# Substitutions in a nanobody against a lipocalin-like protein

The target was a lipocalin-like domain-containing protein from Flavobacteriaceae.

Target sequence: MKKYSPLLMLCAILVFASCSKPATNNDPVIGIWVNTISNNSIDQKNVQTEYEWIFNDAYLGRFHQYENNVITAQTDFSWKKENGIYTISYPGLEKSDDVVTLVSNTFLQNSNGEIVAERE

Starting nanobody, numbered sequentially along the chain: QLQLVESGGGLVQAGGSLRLSCTASGSTYYMGWFRQGPGKEREFVAAIKARGGGTYYVDSVKGRFTISRDNAKNTLYLQMNSLKSEDTAVYYCAAFLRVTNSGQYWGKGTRVTVSS

Predicted structure:
């Protein structure tokens, strides 16, 4: 009666051990997205602001803000896609999520219908 | 500040054609058309670069709509062929990305109604 348990328990454990392959992330949002804004002033130097989002295949990314080619802000972000909608979250910042859709494989559009970035 | 003025909207039968125009008060880099149908959010339709002729379309209009621009006149066009009732919307001209000051510039819109 005491000779059944080790082998049967090992077989049961092996039956529950499913090796699922990590899903390959080939999402078209992966890559570099930019938005460049120039603020021209009559009495001051022009300031060029560039926003940059770098999406990676691990559902993470890096955000940069440049002013005249000098980094003035940066943070990591996470992202997810649900029903064709991307949500970009900035943990550790007091920055609201960005909600965008990919349009024509070239632009990111926000919920107000504005284009907020182009593919680099 | 950039101003955009649309024209060419109207009532047209399904299968018909219409040409929209948009005149900009200054130089732009990306110009495009967006539309808002009844009870829907504003959606991207088409865009074009100032040079190089790069054009971009939403899938539902490919092969039916053609975007073009005349940079000398600062004028954007949308040729709409084989119109369907689902093309009924207010069409907005826009200038976006690489604009002076943040944000996107919009025209006031021109209405297109496609009757069956």
């Amino acid at each position: 009666m005491k000779k059944y348990s080790p082998l049967l328990m090992l077989c049961a454990i092996l039956v529950f051990a499913s090796c699922s392959k990590p899903a390959t992330n080939n999402d078209p949002v992966i890559g570099i997205w930019v938005n460049t804004i120039s603020n021209n002033s009559i009495d001051q130097k022009n300031v060029q602001t560039e926003y940059e989002w770098i999406f990676n295949d691990a559902y993470l990314g890096r955000f940069h803000q440049y002013e005249n080619n000098v980094i003035t802000a940066q943070t990591d972000f996470s992202w997810k896609k649900e029903n064709g909608i991307y949500t970009i979250s900035y943990p550790g910042l007091e920055k609201s999520d960005d909600v965008v859709t990919l349009v024509s494989n070239t632009f990111l559009q926000n919920s107000n219908g504005e284009i907020v970035a182009e593919r680099e | 500040q950039l101003q955009l003025v649309e024209s060419g909207g109207g009532l047209v039968q399904a299968g018909g054609s219409l040409r929209l125009s948009c005149t900009a008060s200054g130089s732009t880099y990306y110009m495009g058309w967006f539309r808002q149908g009844p009870g829907k959010e504003r959606e991207f339709v088409a865009a074009i670069k100032a040079r190089g002729g790069g054009t971009y379309y939403v899938d539902s209009v490919k092969g039916r709509f053609t975007i073009s621009r005349d940079n000398a006149k600062n004028t954007l066009y949308l040729q709409m062929n084989s119109l369907k009732s689902e093309d009924t919307a207010v069409y907005y001209c826009a200038a976006f990305l690489r604009v002076t000051n943040s944000g996107q510039y919009w025209g006031k819109g021109t209405r297109v109604t496609v009757s069956s």

All structures and binding outcomes were computed, and none was tested by experiment.

## The loops facing target F107, I115 and E118

The first candidate, F96W/L97F, enlarged two binder residues in CDR3. Both had rested against target F107 and I115, and L97 also reached target N35, A117 and E118. The pair was predicted to be harmful, so the starting design remained the template, the best design so far. W96 kept the contacts of F96, but F97 found no stable partner, suggesting that the two larger side chains did not fit together.

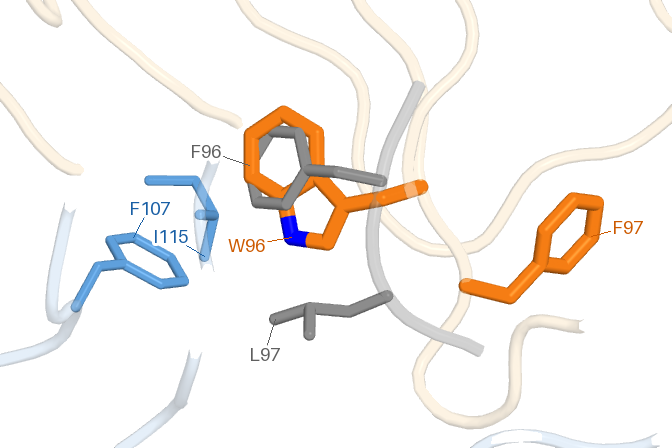
F96W/L97F beside target F107 and I115, with the old binder overlaid on the new pose, old side chains in gray, new ones in orange and target residues in blue. Only one of the repeated predictions is pictured each time, with dashes for its possible hydrogen bonds; the discussion ignores those that don't recur across predictions.

F96L/L97N placed a smaller hydrophobic side chain and an amide against the same target patch. This was predicted to be strongly harmful, and the binder could no longer be placed reliably. Less nonpolar cover for target F107 and I115 was a plausible cause.

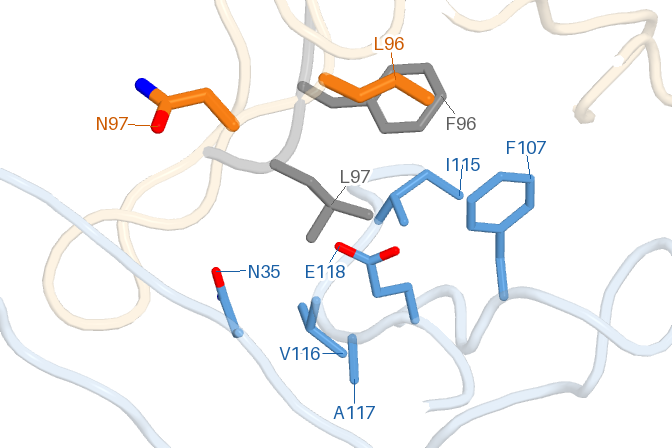
F96L/L97N overlaid on the template pose near target N35, F107 and I115.

In Y30L/S102Y, the binder gave up a tyrosine that lay against target F107 and hydrogen-bonded to E118, along with a serine that grazed target I37. The prediction was strongly harmful, with no dependable binding geometry. Leucine could not supply the hydrogen bond, although added bulk at position 102 may also have mattered.

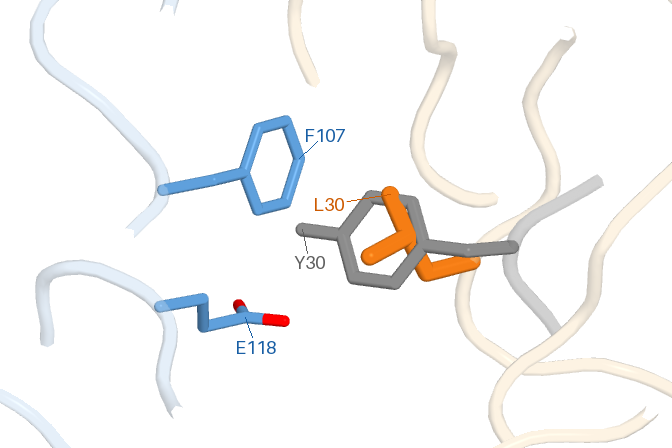
Y30L beside target F107 and E118.

L97R/S102N introduced a charge at the leucine contacting target F107 and I115, and an amide at the serine near target I37. It was predicted to be very harmful, leaving the complex undefined. Burying arginine among nonpolar groups probably cost more in lost hydration than nearby target E118 could repay.

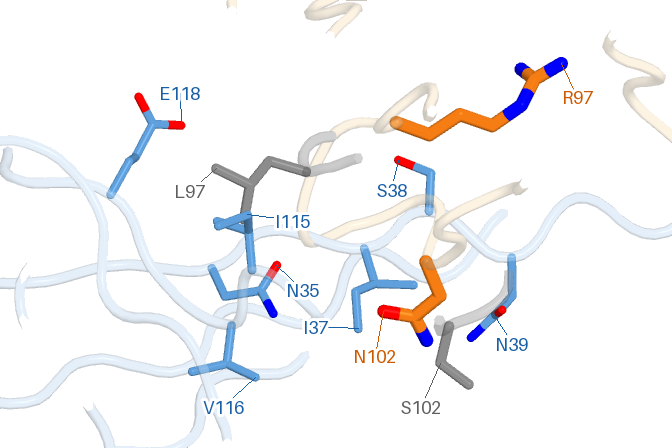
L97R/S102N overlaid on the template pose near target I37, I115 and E118.

The same arginine appeared in Y30H/L97R/V99S, which also altered the tyrosine bonded to target E118 and a valine that skimmed target T36, I37 and S38. The combination was predicted to be strongly harmful. No credible complex emerged, perhaps because all three substitutions made the binding surface more polar.

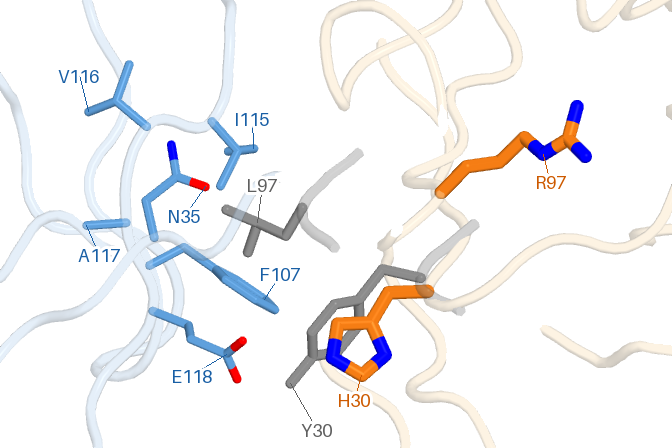
Y30H/L97R overlaid on the template pose near target F107, I115 and E118.

F96Y/L97Q/Q104R changed the binder's hydrophobic pair together with Q104, which had leaned on target E114 and hydrogen-bonded to the backbone of I115. The predicted effect was severely harmful, and the binder's position became uncertain. Any attraction between arginine and target E114 apparently failed to offset polar groups entering the hydrophobic patch.

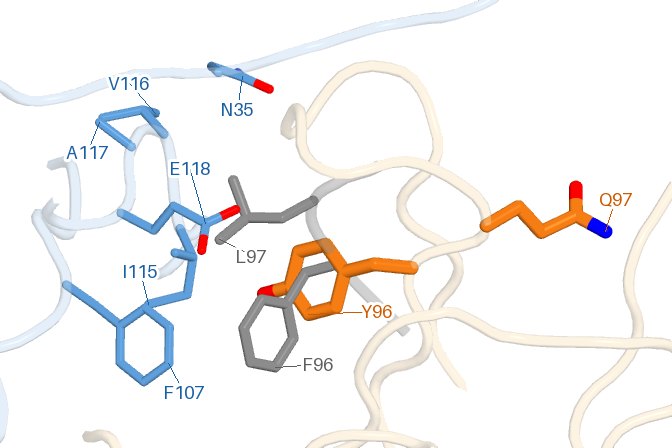
F96Y/L97Q overlaid on the template pose near target N35, F107 and I115.

L97F/Q104T enlarged the leucine over target F107 and shortened the glutamine bonded to target I115. The candidate was predicted to be harmful. F97 kept the leucine's partners and added target V116, while T104 still touched target E114 but lost the hydrogen bond. The backbone bond between binder N101 and target S38 also disappeared, so extra packing seemed a poor exchange for these polar links.

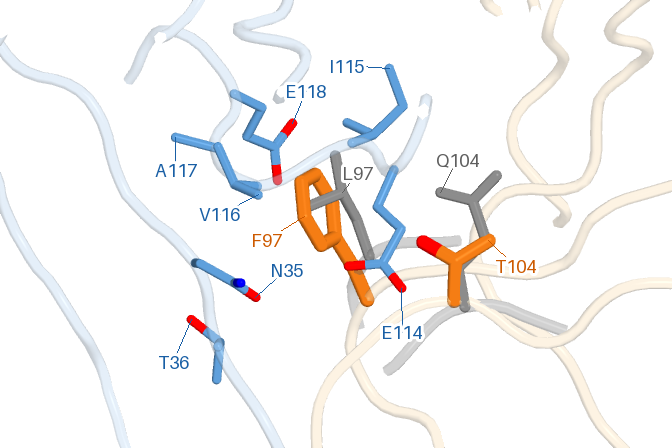
L97F/Q104T beside target N35, E114, I115 and V116.

Y30I/L97I/R98L replaced two binder residues contacting target F107 and E118, plus R98, which paired with the backbone of target T36 and formed a salt bridge to E118. It was predicted to be strongly harmful and yielded no reliable arrangement. Removing both polar partners of target E118 was one likely reason, and the different branching of isoleucine another.

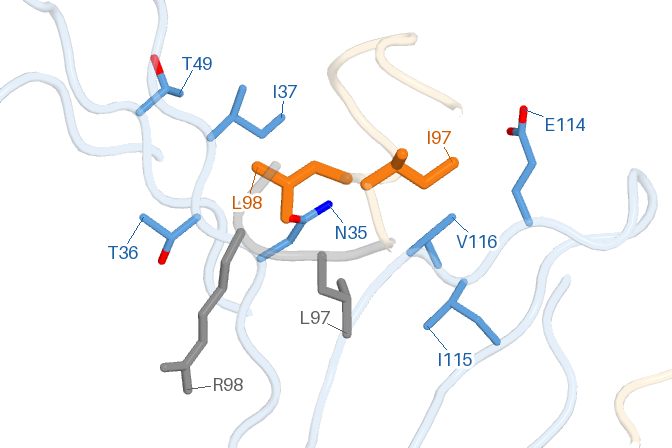
L97I/R98L overlaid on the template pose near target N35, T36 and I115.

## CDR3 along target N35 to N40

Still built on the starting design, T100S/S102R trimmed the threonine resting on target N40 and put arginine in place of the serine near target I37. The prediction was strongly harmful. With no trustworthy complex to inspect, the contacts did not explain so large an effect from such lightly engaged positions.

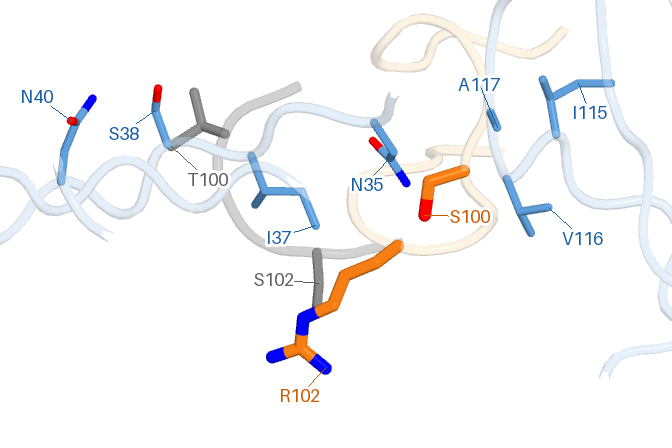
T100S/S102R overlaid on the template pose near target I37, S38 and N40.

V99L/T100N exchanged the binder residues that brushed target T36 to S38 and lay against N40. These substitutions were predicted to be very harmful, and no clear binding mode remained. Valine and threonine are β-branched and favor extended backbones, so losing both may have disturbed the loop's pairing with the target strand.

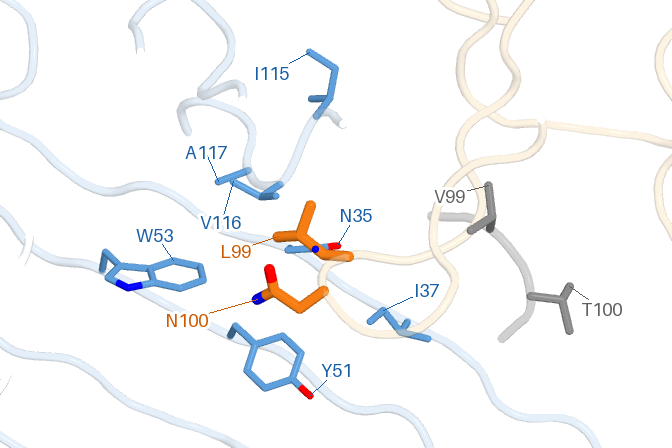
V99L/T100N overlaid on the template pose near target N35, I37, Y51 and W53.

L97Y/V99T/T100S changed those two positions again, along with the leucine contacting target F107 and I115. Predicted to be strongly harmful, it gave no settled placement. Threonine preserved branching at position 99, but tyrosine may have crowded the patch, and serine may have loosened the loop.

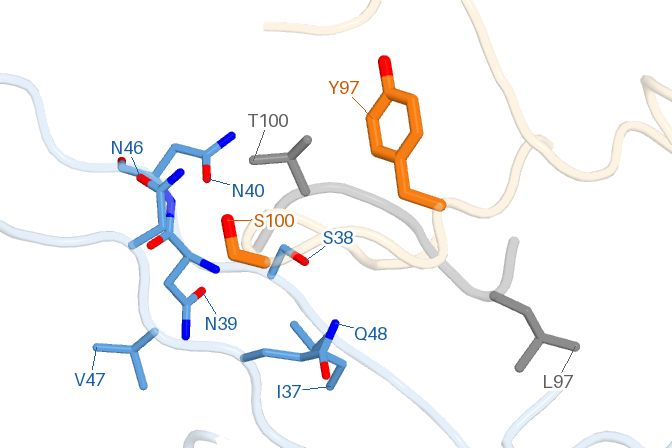
L97Y/T100S overlaid on the template pose near target I37, S38, N39 and N40.

L97Q/R98Y/N101H altered the same leucine and the binder residues whose backbones bonded to target T36 and S38. The result was predicted to be severely harmful, with no convincing complex. Backbone bonds can survive a substitution, so the loss of leucine packing and of the salt bridge to target E118 seemed the likelier explanation.

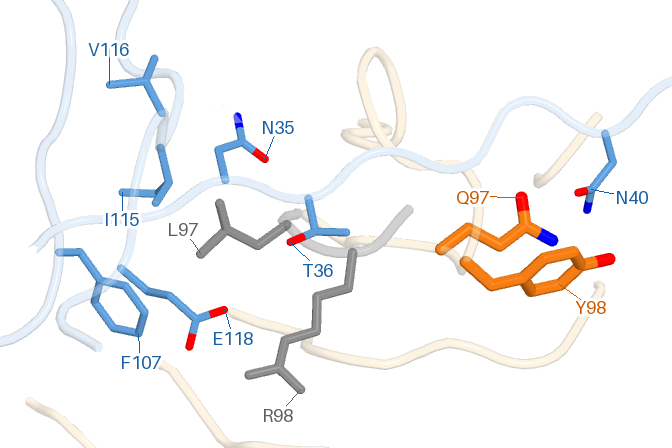
L97Q/R98Y overlaid on the template pose near target T36, F107 and E118.

## The flank at target T106 and F107, with neighboring loops

A47R/L97I/V99F enlarged a binder alanine at the edge of target F107, reshaped the leucine on that ring, and added an aromatic group where valine had skimmed the target strand. It was predicted to be strongly harmful, and the new contacts could not be assigned. Arginine may have lacked room beside target F107, though either CDR3 substitution could have contributed.

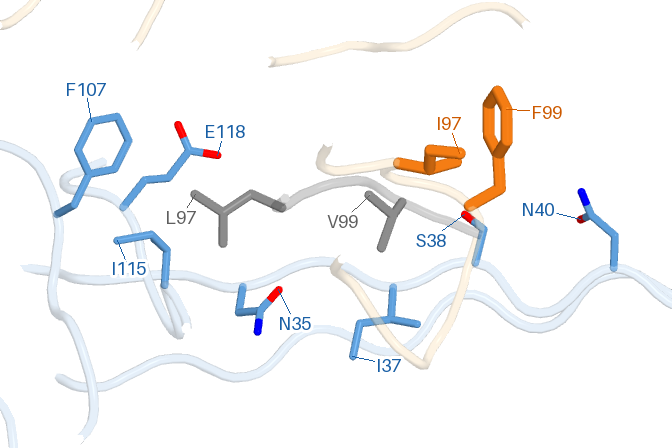
L97I/V99F overlaid on the template pose near target I37, S38 and F107.

Y30Q/Y56W changed two binder tyrosines on target F107, of which Y30 also bonded to target E118 and Y56 touched target T106. The prediction was very harmful, without a well-defined complex. Removing one ring and enlarging the other possibly spoiled the fit around target F107.

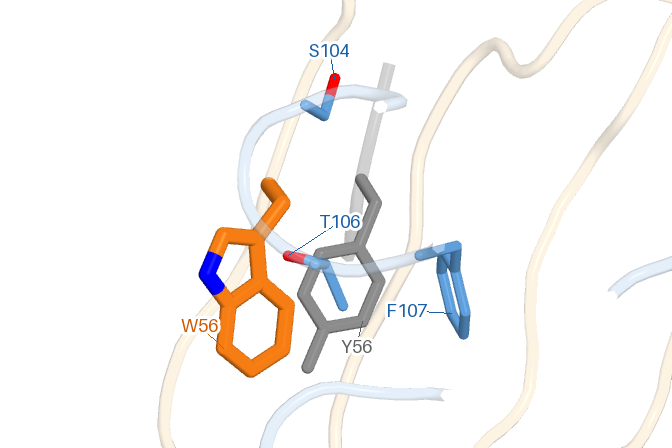
Y56W beside target S104, T106 and F107.

Y56I/N101L/G103N replaced the tyrosine on target T106 and F107, the asparagine paired with the backbone of target S38, and a glycine with no lasting contact. This candidate was predicted to be helpful and became the template. I56 kept the tyrosine's partners, L101 retained the backbone bond while adding packing against target N39, and N103 hydrogen-bonded to target E114 and touched V116. Elsewhere, binder Y29 gained packing and a hydrogen bond with target E118, binder Y30 ceased to pack there, and binder R98 gained a backbone hydrogen bond to target N35. The added contacts probably explained the gain, but no single substitution could be credited.

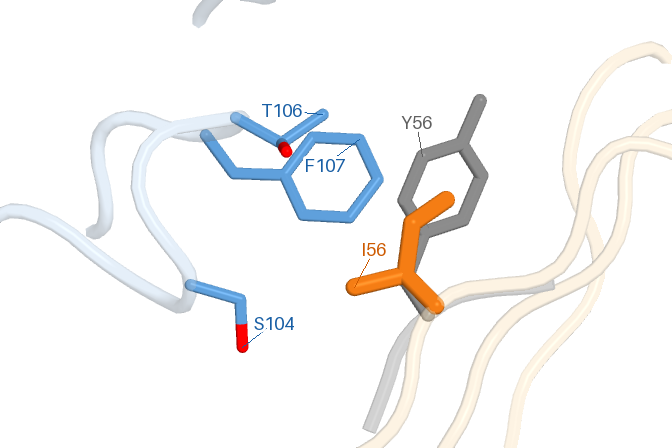
Y56I beside target S104, T106 and F107.

## The acidic rim and CDR2

On the new template, N103Q/Q104W enlarged the binder residues hydrogen-bonded to target E114 and the backbone of I115. It was predicted to be strongly harmful, leaving no reliable binding mode. The longer amide may have overshot its partner, and tryptophan probably could not reproduce the bonding geometry of glutamine.

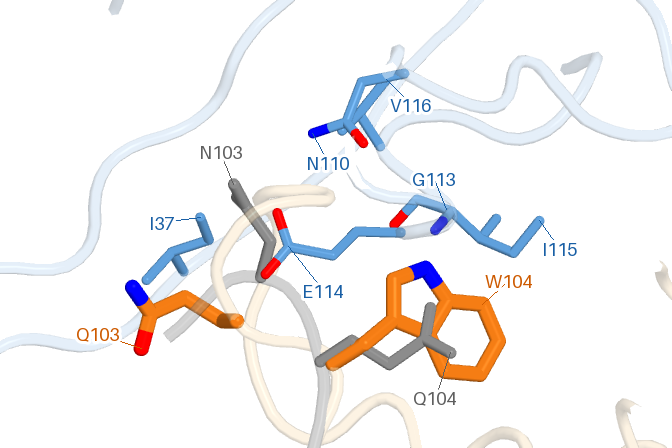
N103Q/Q104W overlaid on the template pose near target E114, I115 and V116.

Y29W/Y30F/F96M altered the tyrosine now bonded to target E118 and two rings on target F107, with binder F96 also contacting target I115. The predicted effect was severely harmful, and the template was retained. No dependable complex formed in the model, possibly because both tyrosine hydroxyls and the flat ring at position 96 were lost together.

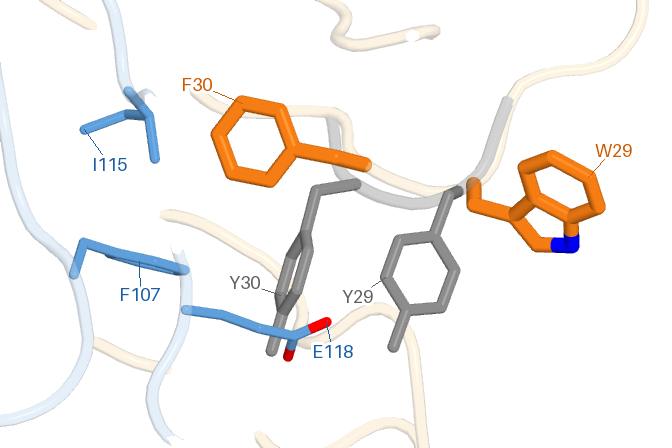
Y29W/Y30F overlaid on the template pose near target F107, I115 and E118.

R51D/G54S reversed a charge and replaced a glycine in the binder's CDR2, where neither residue had consistently touched the target. The pair was predicted to be helpful and was carried forward. Neither new residue made a stable contact, so the contacts did not explain the gain; an effect on loop shape or overall charge remained conjecture.

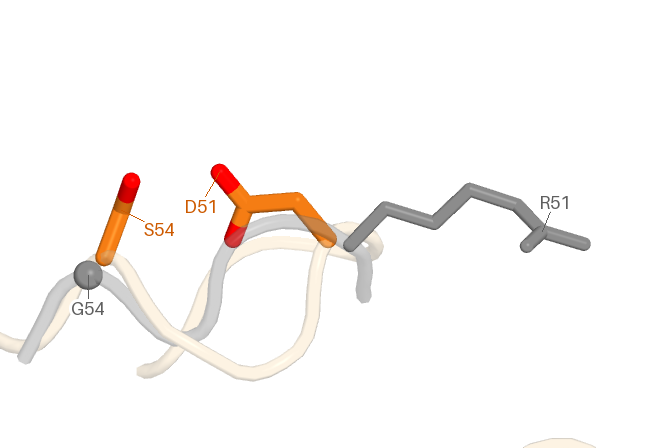
R51D/G54S, with no target residue close enough to be drawn.

## What the target wanted from a binder

The best design overall carried R51D/G54S/Y56I/N101L/G103N. Its interface was modelled with confidence and predicted to be far better than that of the starting nanobody.

Final sequence: QLQLVESGGGLVQAGGSLRLSCTASGSTYYMGWFRQGPGKEREFVAAIKADGGSTIYVDSVKGRFTISRDNAKNTLYLQMNSLKSEDTAVYYCAAFLRVTLSNQYWGKGTRVTVSS

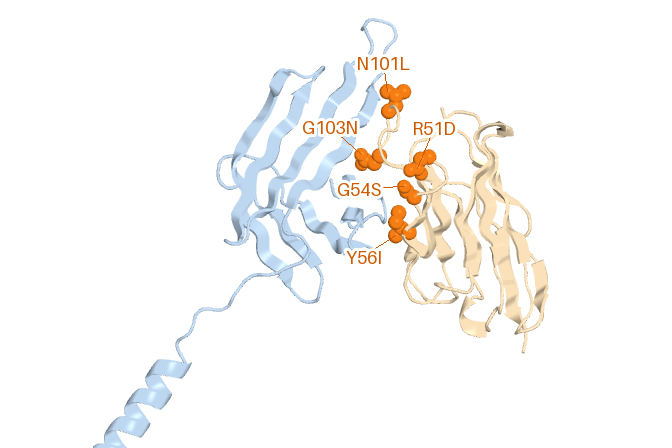
The final complex, with the target in pale blue, the binder in pale orange and side chains differing from the start as orange spheres.

The predictions favored a closely fitted hydrophobic surface over target F107 and I115, supplied by aromatic binder residues Y30, F34, F44 and F96, a small A47, and aliphatic I56 and L97. Every candidate that replaced Y30, F96 or L97 fared worse, although none of those substitutions was tested alone.

Beside this patch, the models favored backbone pairing of binder R98, V99 and L101 with target T36 and S38, with the leucine side chain against target N39. At the rim they favored hydrogen-bonding side chains: tyrosine at binder position 29 for target E118, asparagine at 103 for target E114, and glutamine at 104 for the backbone of target I115. Binder D51 and S54 were preferred as a pair, for reasons unknown.

The predictions argued against combinations that put polar, charged or bulkier groups at binder positions 96 and 97, placed large residues at 102, or disturbed R98, V99, T100 or Q104. Both favorable candidates left these positions intact and made their substitutions around them.